# A nanobody against a DUF7684 domain

The surface covered by this nanobody combined a helical stretch, a neighbouring loop and a strand, with acidic and hydrophobic side chains lying close together. It belonged to a DUF7684 domain-containing protein from Pseudomonadota.

Target sequence: MSDVPVYLHLPGGSTPPDLGGPSPFRAVVMVEQIVPLEWQMAVSDWLVRSGCLSMMAWGRDCGYWDDSVDLASLRILGYGEIPDDQLVMTSWHEHESLSDVFSFSKRHAFHSEVELQRTLLVHIADRSQEPYMLRTYAEA

Starting nanobody: EVQLVESGGGVVQPGGSLRLSCVASRITFRISAMAWYRQTPGNQRDWLATIFSMGLTVYADSVKGRFTVSRDNAKNTVYLQMNSLRPEDTALYYCRDYLGQYWGQGTLVTVSS

Structure prediction before any mutation:
Amino acid sequence: MSDVPVYLHLPGGSTPPDLGGPSPFRAVVMVEQIVPLEWQMAVSDWLVRSGCLSMMAWGRDCGYWDDSVDLASLRILGYGEIPDDQLVMTSWHEHESLSDVFSFSKRHAFHSEVELQRTLLVHIADRSQEPYMLRTYAEA
Amino acid sequence: EVQLVESGGGVVQPGGSLRLSCVASRITFRISAMAWYRQTPGNQRDWLATIFSMGLTVYADSVKGRFTVSRDNAKNTVYLQMNSLRPEDTALYYCRDYLGQYWGQGTLVTVSS
């Protein structure tokens, strides 16, 4: 059964949508805009509170996006030992193609304690590119 | 899987310094965040410090100003510089891949005269 991701266009500065309560998912965060740090931190908090347990960052400042999600996890879950089923796994994919990061999401972005049945493609950009992103994901 | 190996522990007098290392091997991706913990017998592991991929650091109040964490991403290595050591710093020191999947075996630090 193929994994069909959900595409979310999230222009910089916009309010992330309510995902209807925390359910485990993986996210590919594709950053194609310069954004204010406070907004980046707010989006990172939103991912963690929404149930993201695996986040792959790609694009502009992807290492800093990896860090902001890790920091959000520490702020929300605490600096002590975090239960294995609540760990947020992060990676950043500098110098990789979009197809490579989507392939990584499909083949390597497991969570050791929780089966992740849903994938969210968060596209931080001025313009939506849903058909292109979904096609690229499918073909990866 | 990732393997974490701590080193640099030993016996030191109060007021002394030690530098611990944590080397990650068998990895297929860059390590994002690494943390240091310590444990005394009969107690839970205490978080000490975290260093993130891009160098941001956060410290527990108990070690601020005495301990410094740093990293060398090219070597997949994280360091803990411990200065002004006290007998209460005696513990088994662990590093952890912050994803929580991997712990090292620990390196023993003993502070005594």
């Amino acid at each position: 059964m193929s994994d069909v991701p959900v595409y979310l266009h999230l222009p910089g500065g916009s309010t992330p949508p309510d995902l209807g309560g925390p359910s485990p998912f993986r996210a590919v965060v594709m950053v194609e805009q310069i954004v204010p740090l406070e907004w980046q931190m707010a989006v990172s908090d939103w991912l963690v509170r929404s149930g993201c347990l695996s986040m792959m960052a790609w694009g502009r400042d992807c290492g800093y996006w990896d860090d902001s999600v890790d920091l959000a996890s520490l702020r929300i879950l605490g600096y002590g030992e975090i239960p294995d089923d609540q760990l947020v796994m992060t990676s950043w994919h500098e110098h990789e193609s979009l197809s490579d990061v989507f392939s990584f999401s499909k083949r390597h972005a497991f969570h050791s304690e929780v089966e992740l049945q849903r994938t969210l493609l968060v596209h931080i950009a001025d313009r939506s590119q849903e058909p292109y992103m979904l096609r690229t994901y499918a073909e990866a | 899987e990732v393997q974490l190996v701590e080193s640099g522990g030993g016996v030191v007098q109060p007021g002394g310094s030690l530098r611990l290392s944590c080397v990650a091997s068998r990895i297929t991706f860059r390590i994002s965040a690494m943390a240091w913990y310590r444990q005394t017998p009969g107690n839970q592991r205490d978080w000490l410090a975290t260093i993130f991929s891009m160098g941001l650091t956060v410290y527990a109040d108990s070690v601020k100003g005495r301990f410094t964490v740093s990293r060398d991403n090219a070597k997949n290595t994280v360091y803990l510089q411990m200065n002004s050591l006290r007998p209460e710093d005696t513990a088994l020191y662990y590093c952890r891949d912050y994803l929580g999947q991997y712990w090292g075996q620990g390196t023993l630090v003993t502070v005594s005269s």

All structures and outcomes here were computed by a model, and none was measured in a laboratory. Each design was made from, and compared with, the best so far, called the reference. Residues are numbered sequentially along each chain, not by an antibody scheme.

## 1. A33G and Q101R

Swapping A33G in CDR1 and Q101R in CDR3 left the predicted chance of binding about the same. The binder's Ala33 had grazed the target's Asp70, and Gln101 had brushed Leu87, Met89 and Ser112. The model could not place this design reliably, and the starting sequence remained the reference.

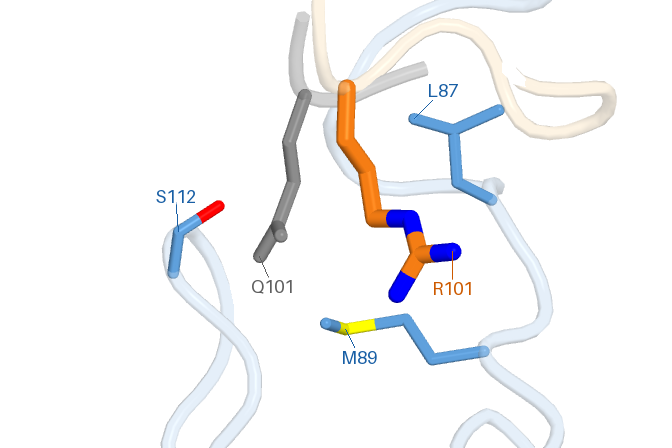
Q101R laid onto the earlier pose near Leu87, Met89 and Ser112, with the old side chain gray, the new one orange and target residues blue. Throughout, dashed lines are the polar contacts of just the one model drawn; the text goes by what most predictions agree on, which may be fewer bonds.

## 2. S32G and A33L

With S32G and A33L in CDR1, the modelled interaction got stronger. Leu33 rested against the target's Asp70, which alanine had only grazed, while position 32 stayed marginal. The pose shifted, bringing the binder's Phe29 against the target's Ser91, His93 and Phe104. Leucine's reach may have helped, but neither swap was tested alone. Both entered the reference.

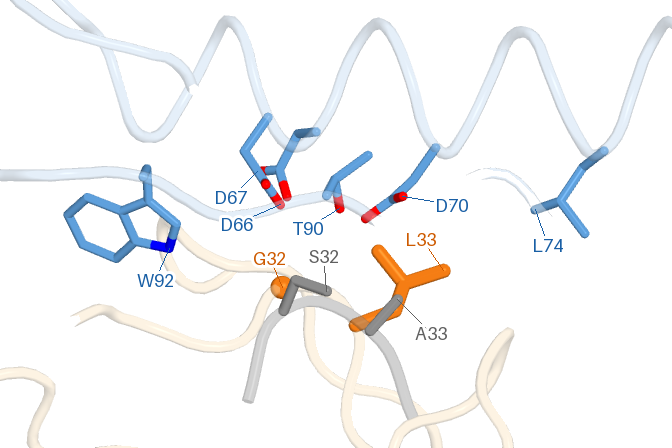
S32G and A33L near the target's Asp66, Asp67, Asp70 and Trp92.

## 3. M54L

M54L in CDR2 made binding less likely, by the model. Met54 had lain against the target's Gly63 and Tyr64, its backbone hydrogen-bonded to Asp67. The leucine design had no dependable pose and was dropped. Perhaps this site suited a flexible, unbranched chain.

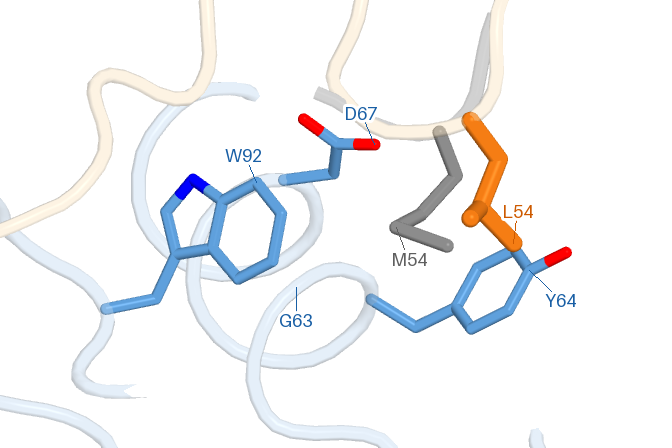
M54L laid onto the earlier pose, beside the target's Gly63, Tyr64 and Asp67.

## 4. L99H

The CDR3 swap L99H strengthened the modelled interaction. Leucine had simply leaned on the target's Asp70. Histidine hydrogen-bonded to Asp70 and Thr90 and lay against Met89, linking helix to strand. Its polar ring probably suited these neighbours better than a hydrocarbon did. This design became the reference.

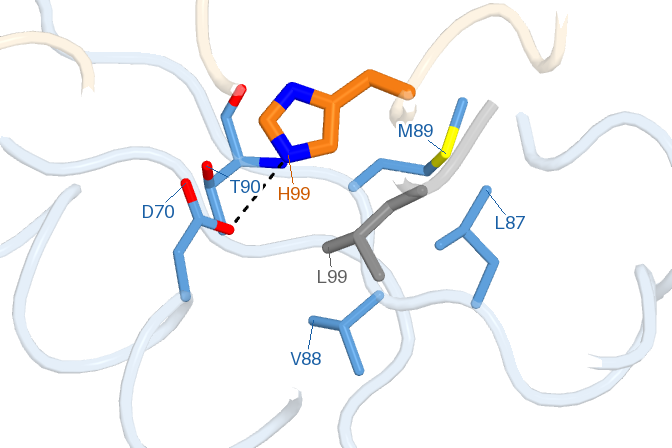
L99H near the target's Asp70, Met89 and Thr90, with the old binder laid onto the new pose.

## 5. Q101N

Q101N left the modelled interaction essentially unchanged. The binder's Gln101 had touched the target's Asp84 and Leu87; the shorter asparagine kept Leu87 and hydrogen-bonded to Asp84. That bond brought no evident benefit, so glutamine stayed.

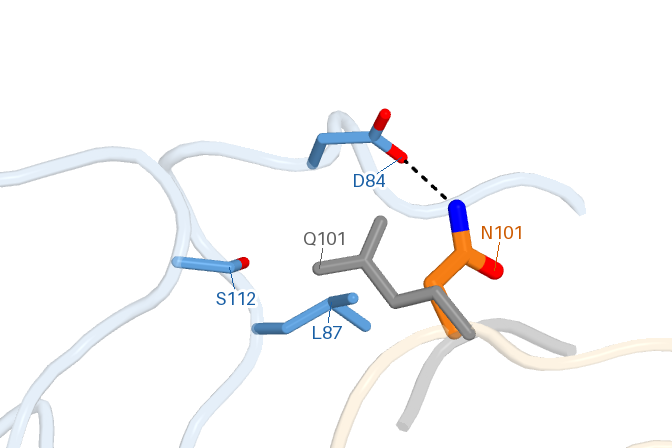
Q101N beside the target's Asp84, Leu87 and Ser112.

## 6. Y98T

After Y98T in CDR3, the design was far less likely to bind, by the model. Tyr98 had covered the target's Leu74 and Ile82 and hydrogen-bonded to the Tyr79 backbone. Threonine made no lasting contact, and the binder's Trp47 also lost Tyr79. A small polar residue may have been a poor neighbour for this hydrophobic patch. The swap was discarded.

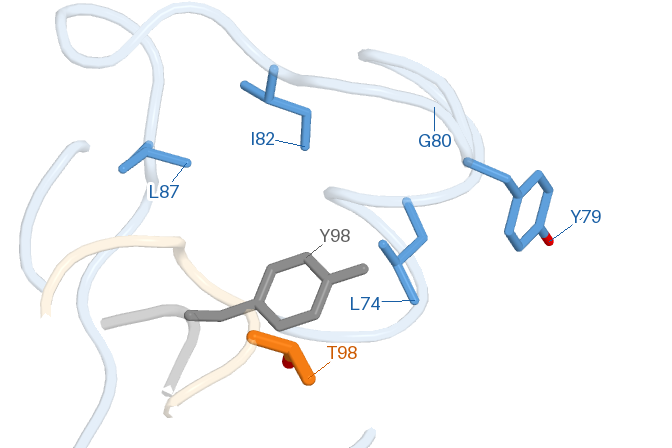
Y98T near the target's Leu74, Tyr79 and Ile82.

## 7. I31L

The model judged I31L, in CDR1, more likely to bind. Both isoleucine and leucine only skimmed the target's Trp92, so the contacts did not explain the gain. Leu31 joined the reference.

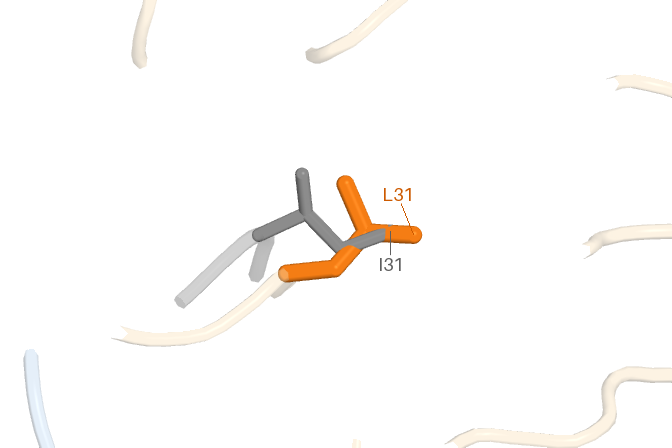
I31L, with no target residue close enough to be drawn.

## 8. F52G

F52G in CDR2 weakened the modelled interaction. The binder's Phe52 had spread across Asp67, Asp70, Leu71 and Leu74 on the target's helix, whereas glycine merely brushed Asp67. The binder's Thr50 picked up Leu74, but apparently could not replace the ring. Phenylalanine was retained.

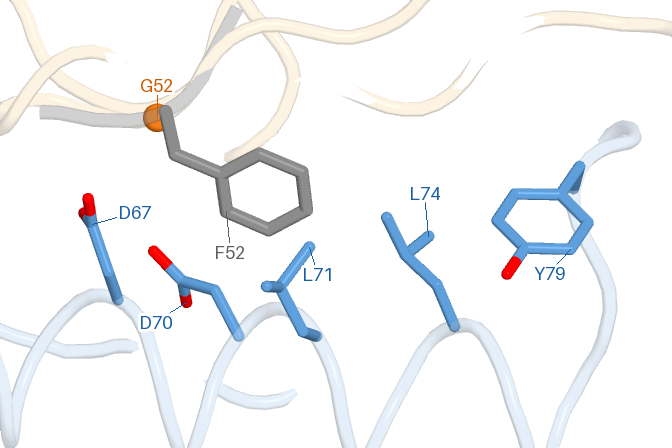
F52G over the target's Asp67, Asp70, Leu71 and Leu74.

## 9. R30G and L33I

Together, the CDR1 swaps R30G and L33I lowered the predicted chance of binding. Arg30 had rested on the target's Trp92 and hydrogen-bonded to the backbone there and at Glu94; glycine held no stable contact. Ile33 only grazed Asp70 and Leu74, where leucine had fitted closely. Either loss could have mattered, and neither swap was kept.

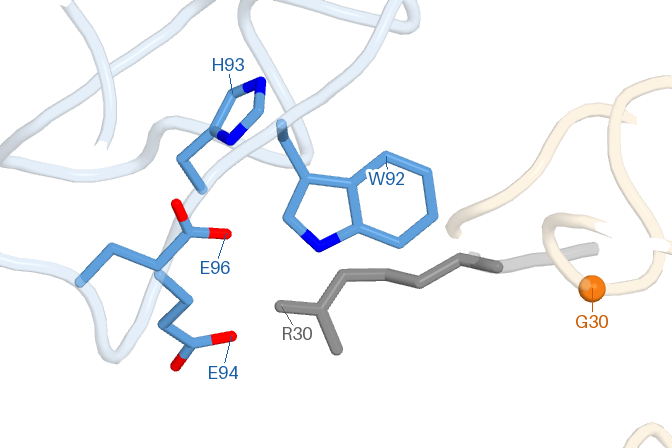
R30G near the target's Trp92, His93 and Glu94.

## 10. F52M

With F52M, the modelled interaction got weaker. Methionine still met the target's Asp67, Asp70 and Leu71 but missed Leu74, which the binder's Leu33 also lost. Taken with the glycine result, this suggested that the helix favored a broad ring. The reference stood.

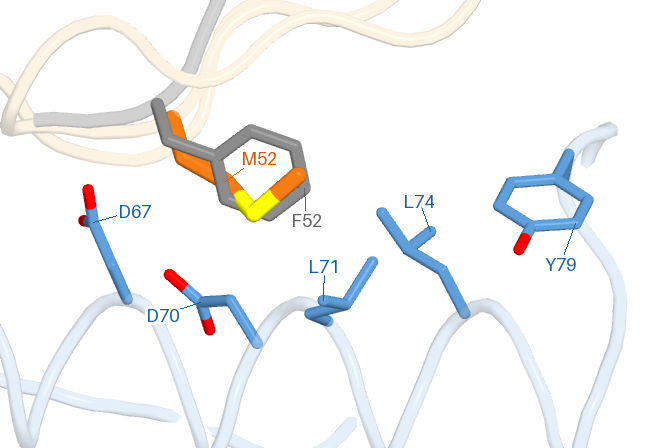
F52M beside the target's Asp67, Asp70, Leu71 and Leu74.

## 11. R96T

R96T, at the base of CDR3, made binding much less likely, by the model. Arg96 had only skirted the target's Gly80 and Glu81, and threonine had no persistent contact. However, the pose shifted, separating the binder's Leu33 from Leu74 and Trp47 from Tyr79. Arginine, which was retained, may have supported the loop or complemented the acidic surface.

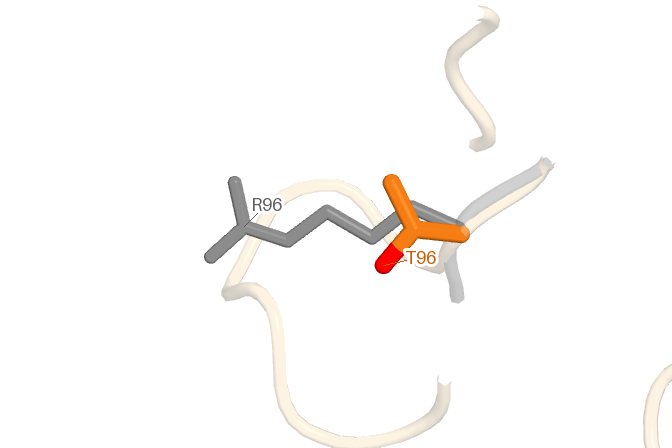
R96T with the old binder laid onto the new pose and no target residue near enough to draw.

## 12. Y98I

Y98I yielded a stronger modelled interaction. Tyrosine had lain against the target's Leu74, Ile82 and Leu87, while isoleucine only brushed Leu87. Next door, the binder's His99 gained a hydrogen bond to the Val88 backbone. Since threonine had fared so poorly, hydrophobic character may have mattered more than direct contact, although the contacts did not settle this. Ile98 entered the reference.

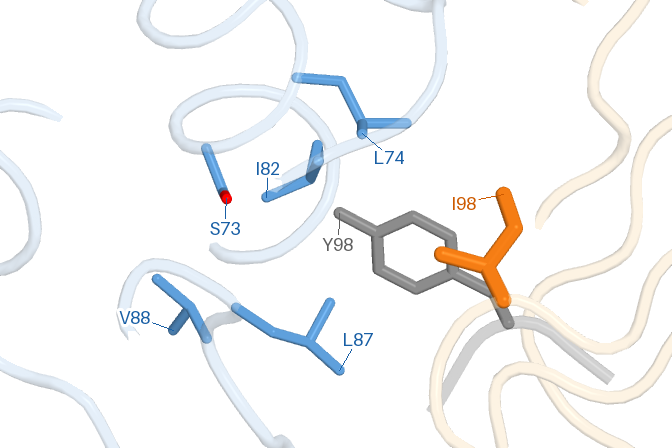
Y98I near the target's Leu74, Ile82 and Leu87.

## 13. L33F

The design carrying L33F was less likely to bind, by the model. Phenylalanine met the target's Asp70 and Leu74 just as leucine had, but the binder's Leu56 lost Leu71. The larger ring may have disturbed the fit along the helix, and leucine stayed.

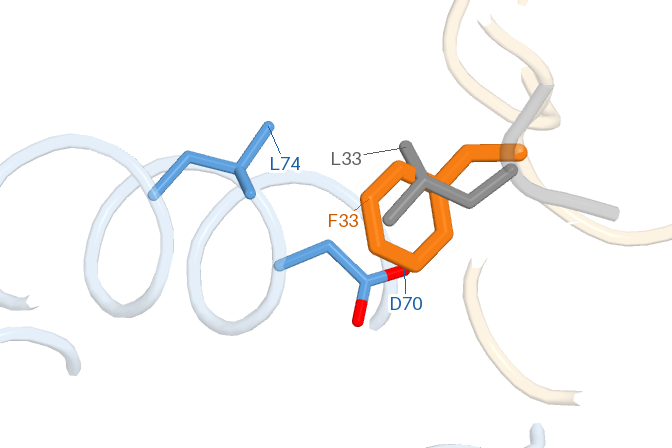
L33F against the target's Asp70 and Leu74.

## 14. Q101R

On its own, Q101R made little difference to the modelled interaction. Glutamine had hydrogen-bonded to the target's Asp84 and the Ile82 backbone. Arginine gave up Ile82 but formed salt bridges with Asp84 and Glu113 and a hydrogen bond to Ser112. Such charge pairs can gain little once displaced water is accounted for. The reference was unchanged.

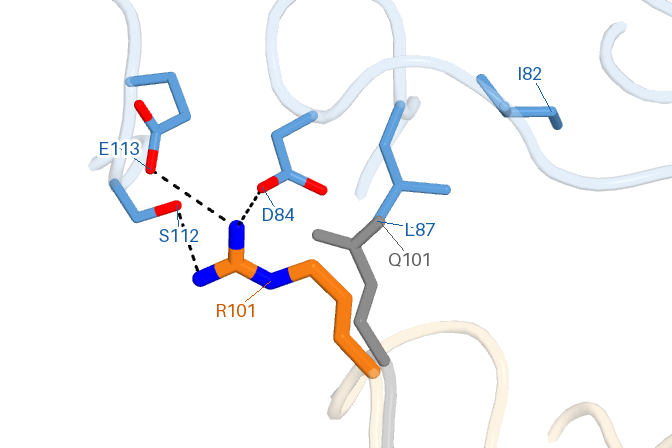
Q101R among the target's Ile82, Asp84, Ser112 and Glu113.

## 15. S53Y and V58L

Combining S53Y and V58L in CDR2 made the modelled interaction far weaker. Position 53 kept its contacts with the target's Asp67 and Trp92, and position 58 still met Tyr79, but the binder's His99 lost its bond to Val88. Added bulk was a possible cause, though the contacts explained little and neither swap could be singled out. Both were dropped.

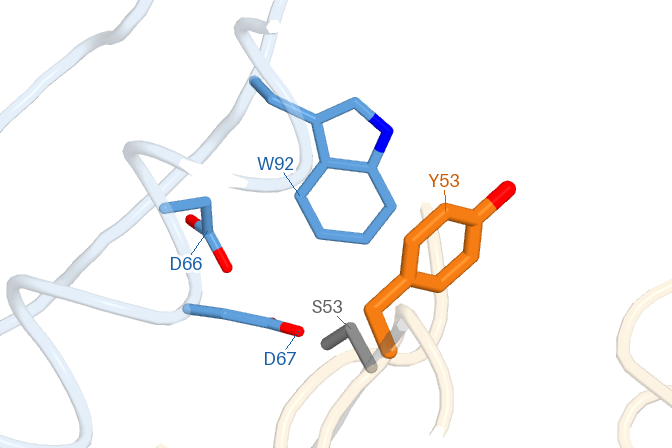
S53Y near the target's Asp66, Asp67 and Trp92.

## 16. S53V

S53V was about as likely to bind as the reference, by the model. Like serine, valine touched the target's Trp92 and bonded to Asp67 through its own backbone, which suggested that the hydroxyl was dispensable. With no gain, serine remained.

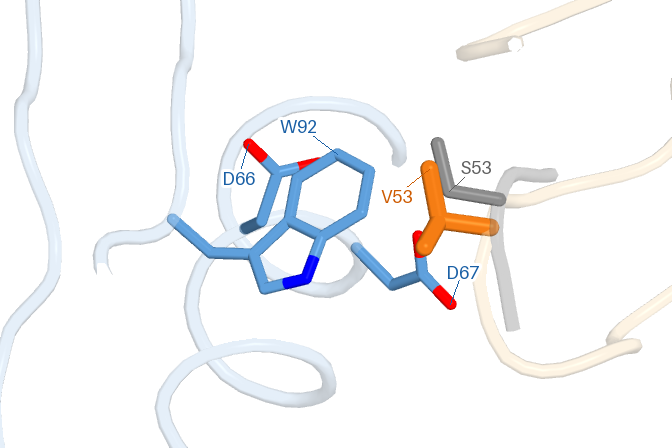
S53V beside the target's Asp66, Asp67 and Trp92.

## 17. L33Y

L33Y sharply weakened the modelled interaction. Tyrosine preserved the contacts with the target's Asp70 and Leu74, but the binder's Leu56 lost Leu71 and His99 lost Val88. As with phenylalanine, a ring seemed to crowd the site, and the swap was not kept.

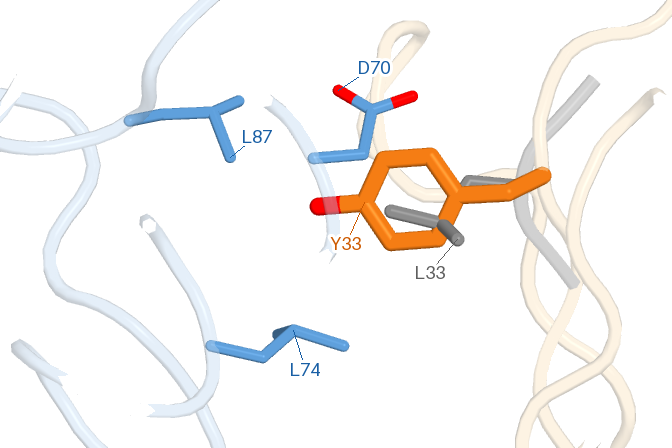
L33Y near the target's Asp70, Leu74 and Leu87.

## What the target favored

The best design was design 12, carrying I31L, S32G, A33L, Y98I and L99H. By the model, it was far more likely to bind than the starting nanobody, and its interface was predicted with confidence.

Final sequence: EVQLVESGGGVVQPGGSLRLSCVASRITFRLGLMAWYRQTPGNQRDWLATIFSMGLTVYADSVKGRFTVSRDNAKNTVYLQMNSLRPEDTALYYCRDIHGQYWGQGTLVTVSS

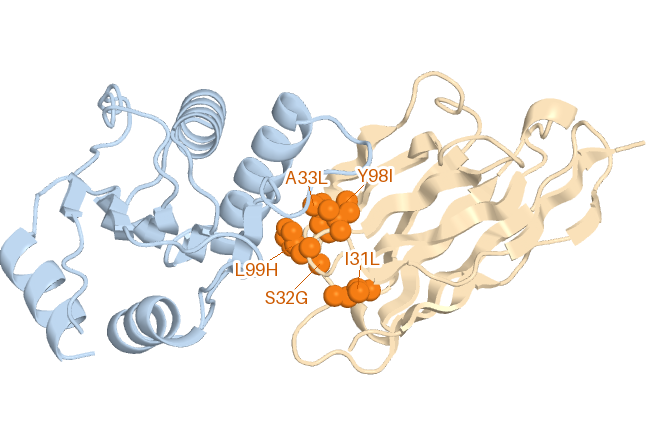
The final complex, with the target pale blue, the binder pale orange and side chains that differ from the start as orange spheres.

Along the target's helical surface, the predictions favored a closely fitted hydrophobic set of binder residues: leucine at 33, an aromatic ring at 52 and methionine at 54. Toward the strand, they favored histidine at 99, hydrogen-bonding to the target's Asp70 and Val88, while the binder's Arg30 met Trp92. Framework residues Tyr37, Arg45, Trp47 and Trp103, never varied, held the target's loop at Tyr79 and Glu81.

Despite their slight contacts, leucine was preferred at binder position 31, arginine at 96 and isoleucine at 98. Position 101 tolerated glutamine, asparagine or arginine, and 53 accepted serine or valine. The predictions argued against rings at 33, glycine or methionine at 52, leucine at 54 and threonine at 96 or 98, as well as the pairs R30G with L33I and S53Y with V58L.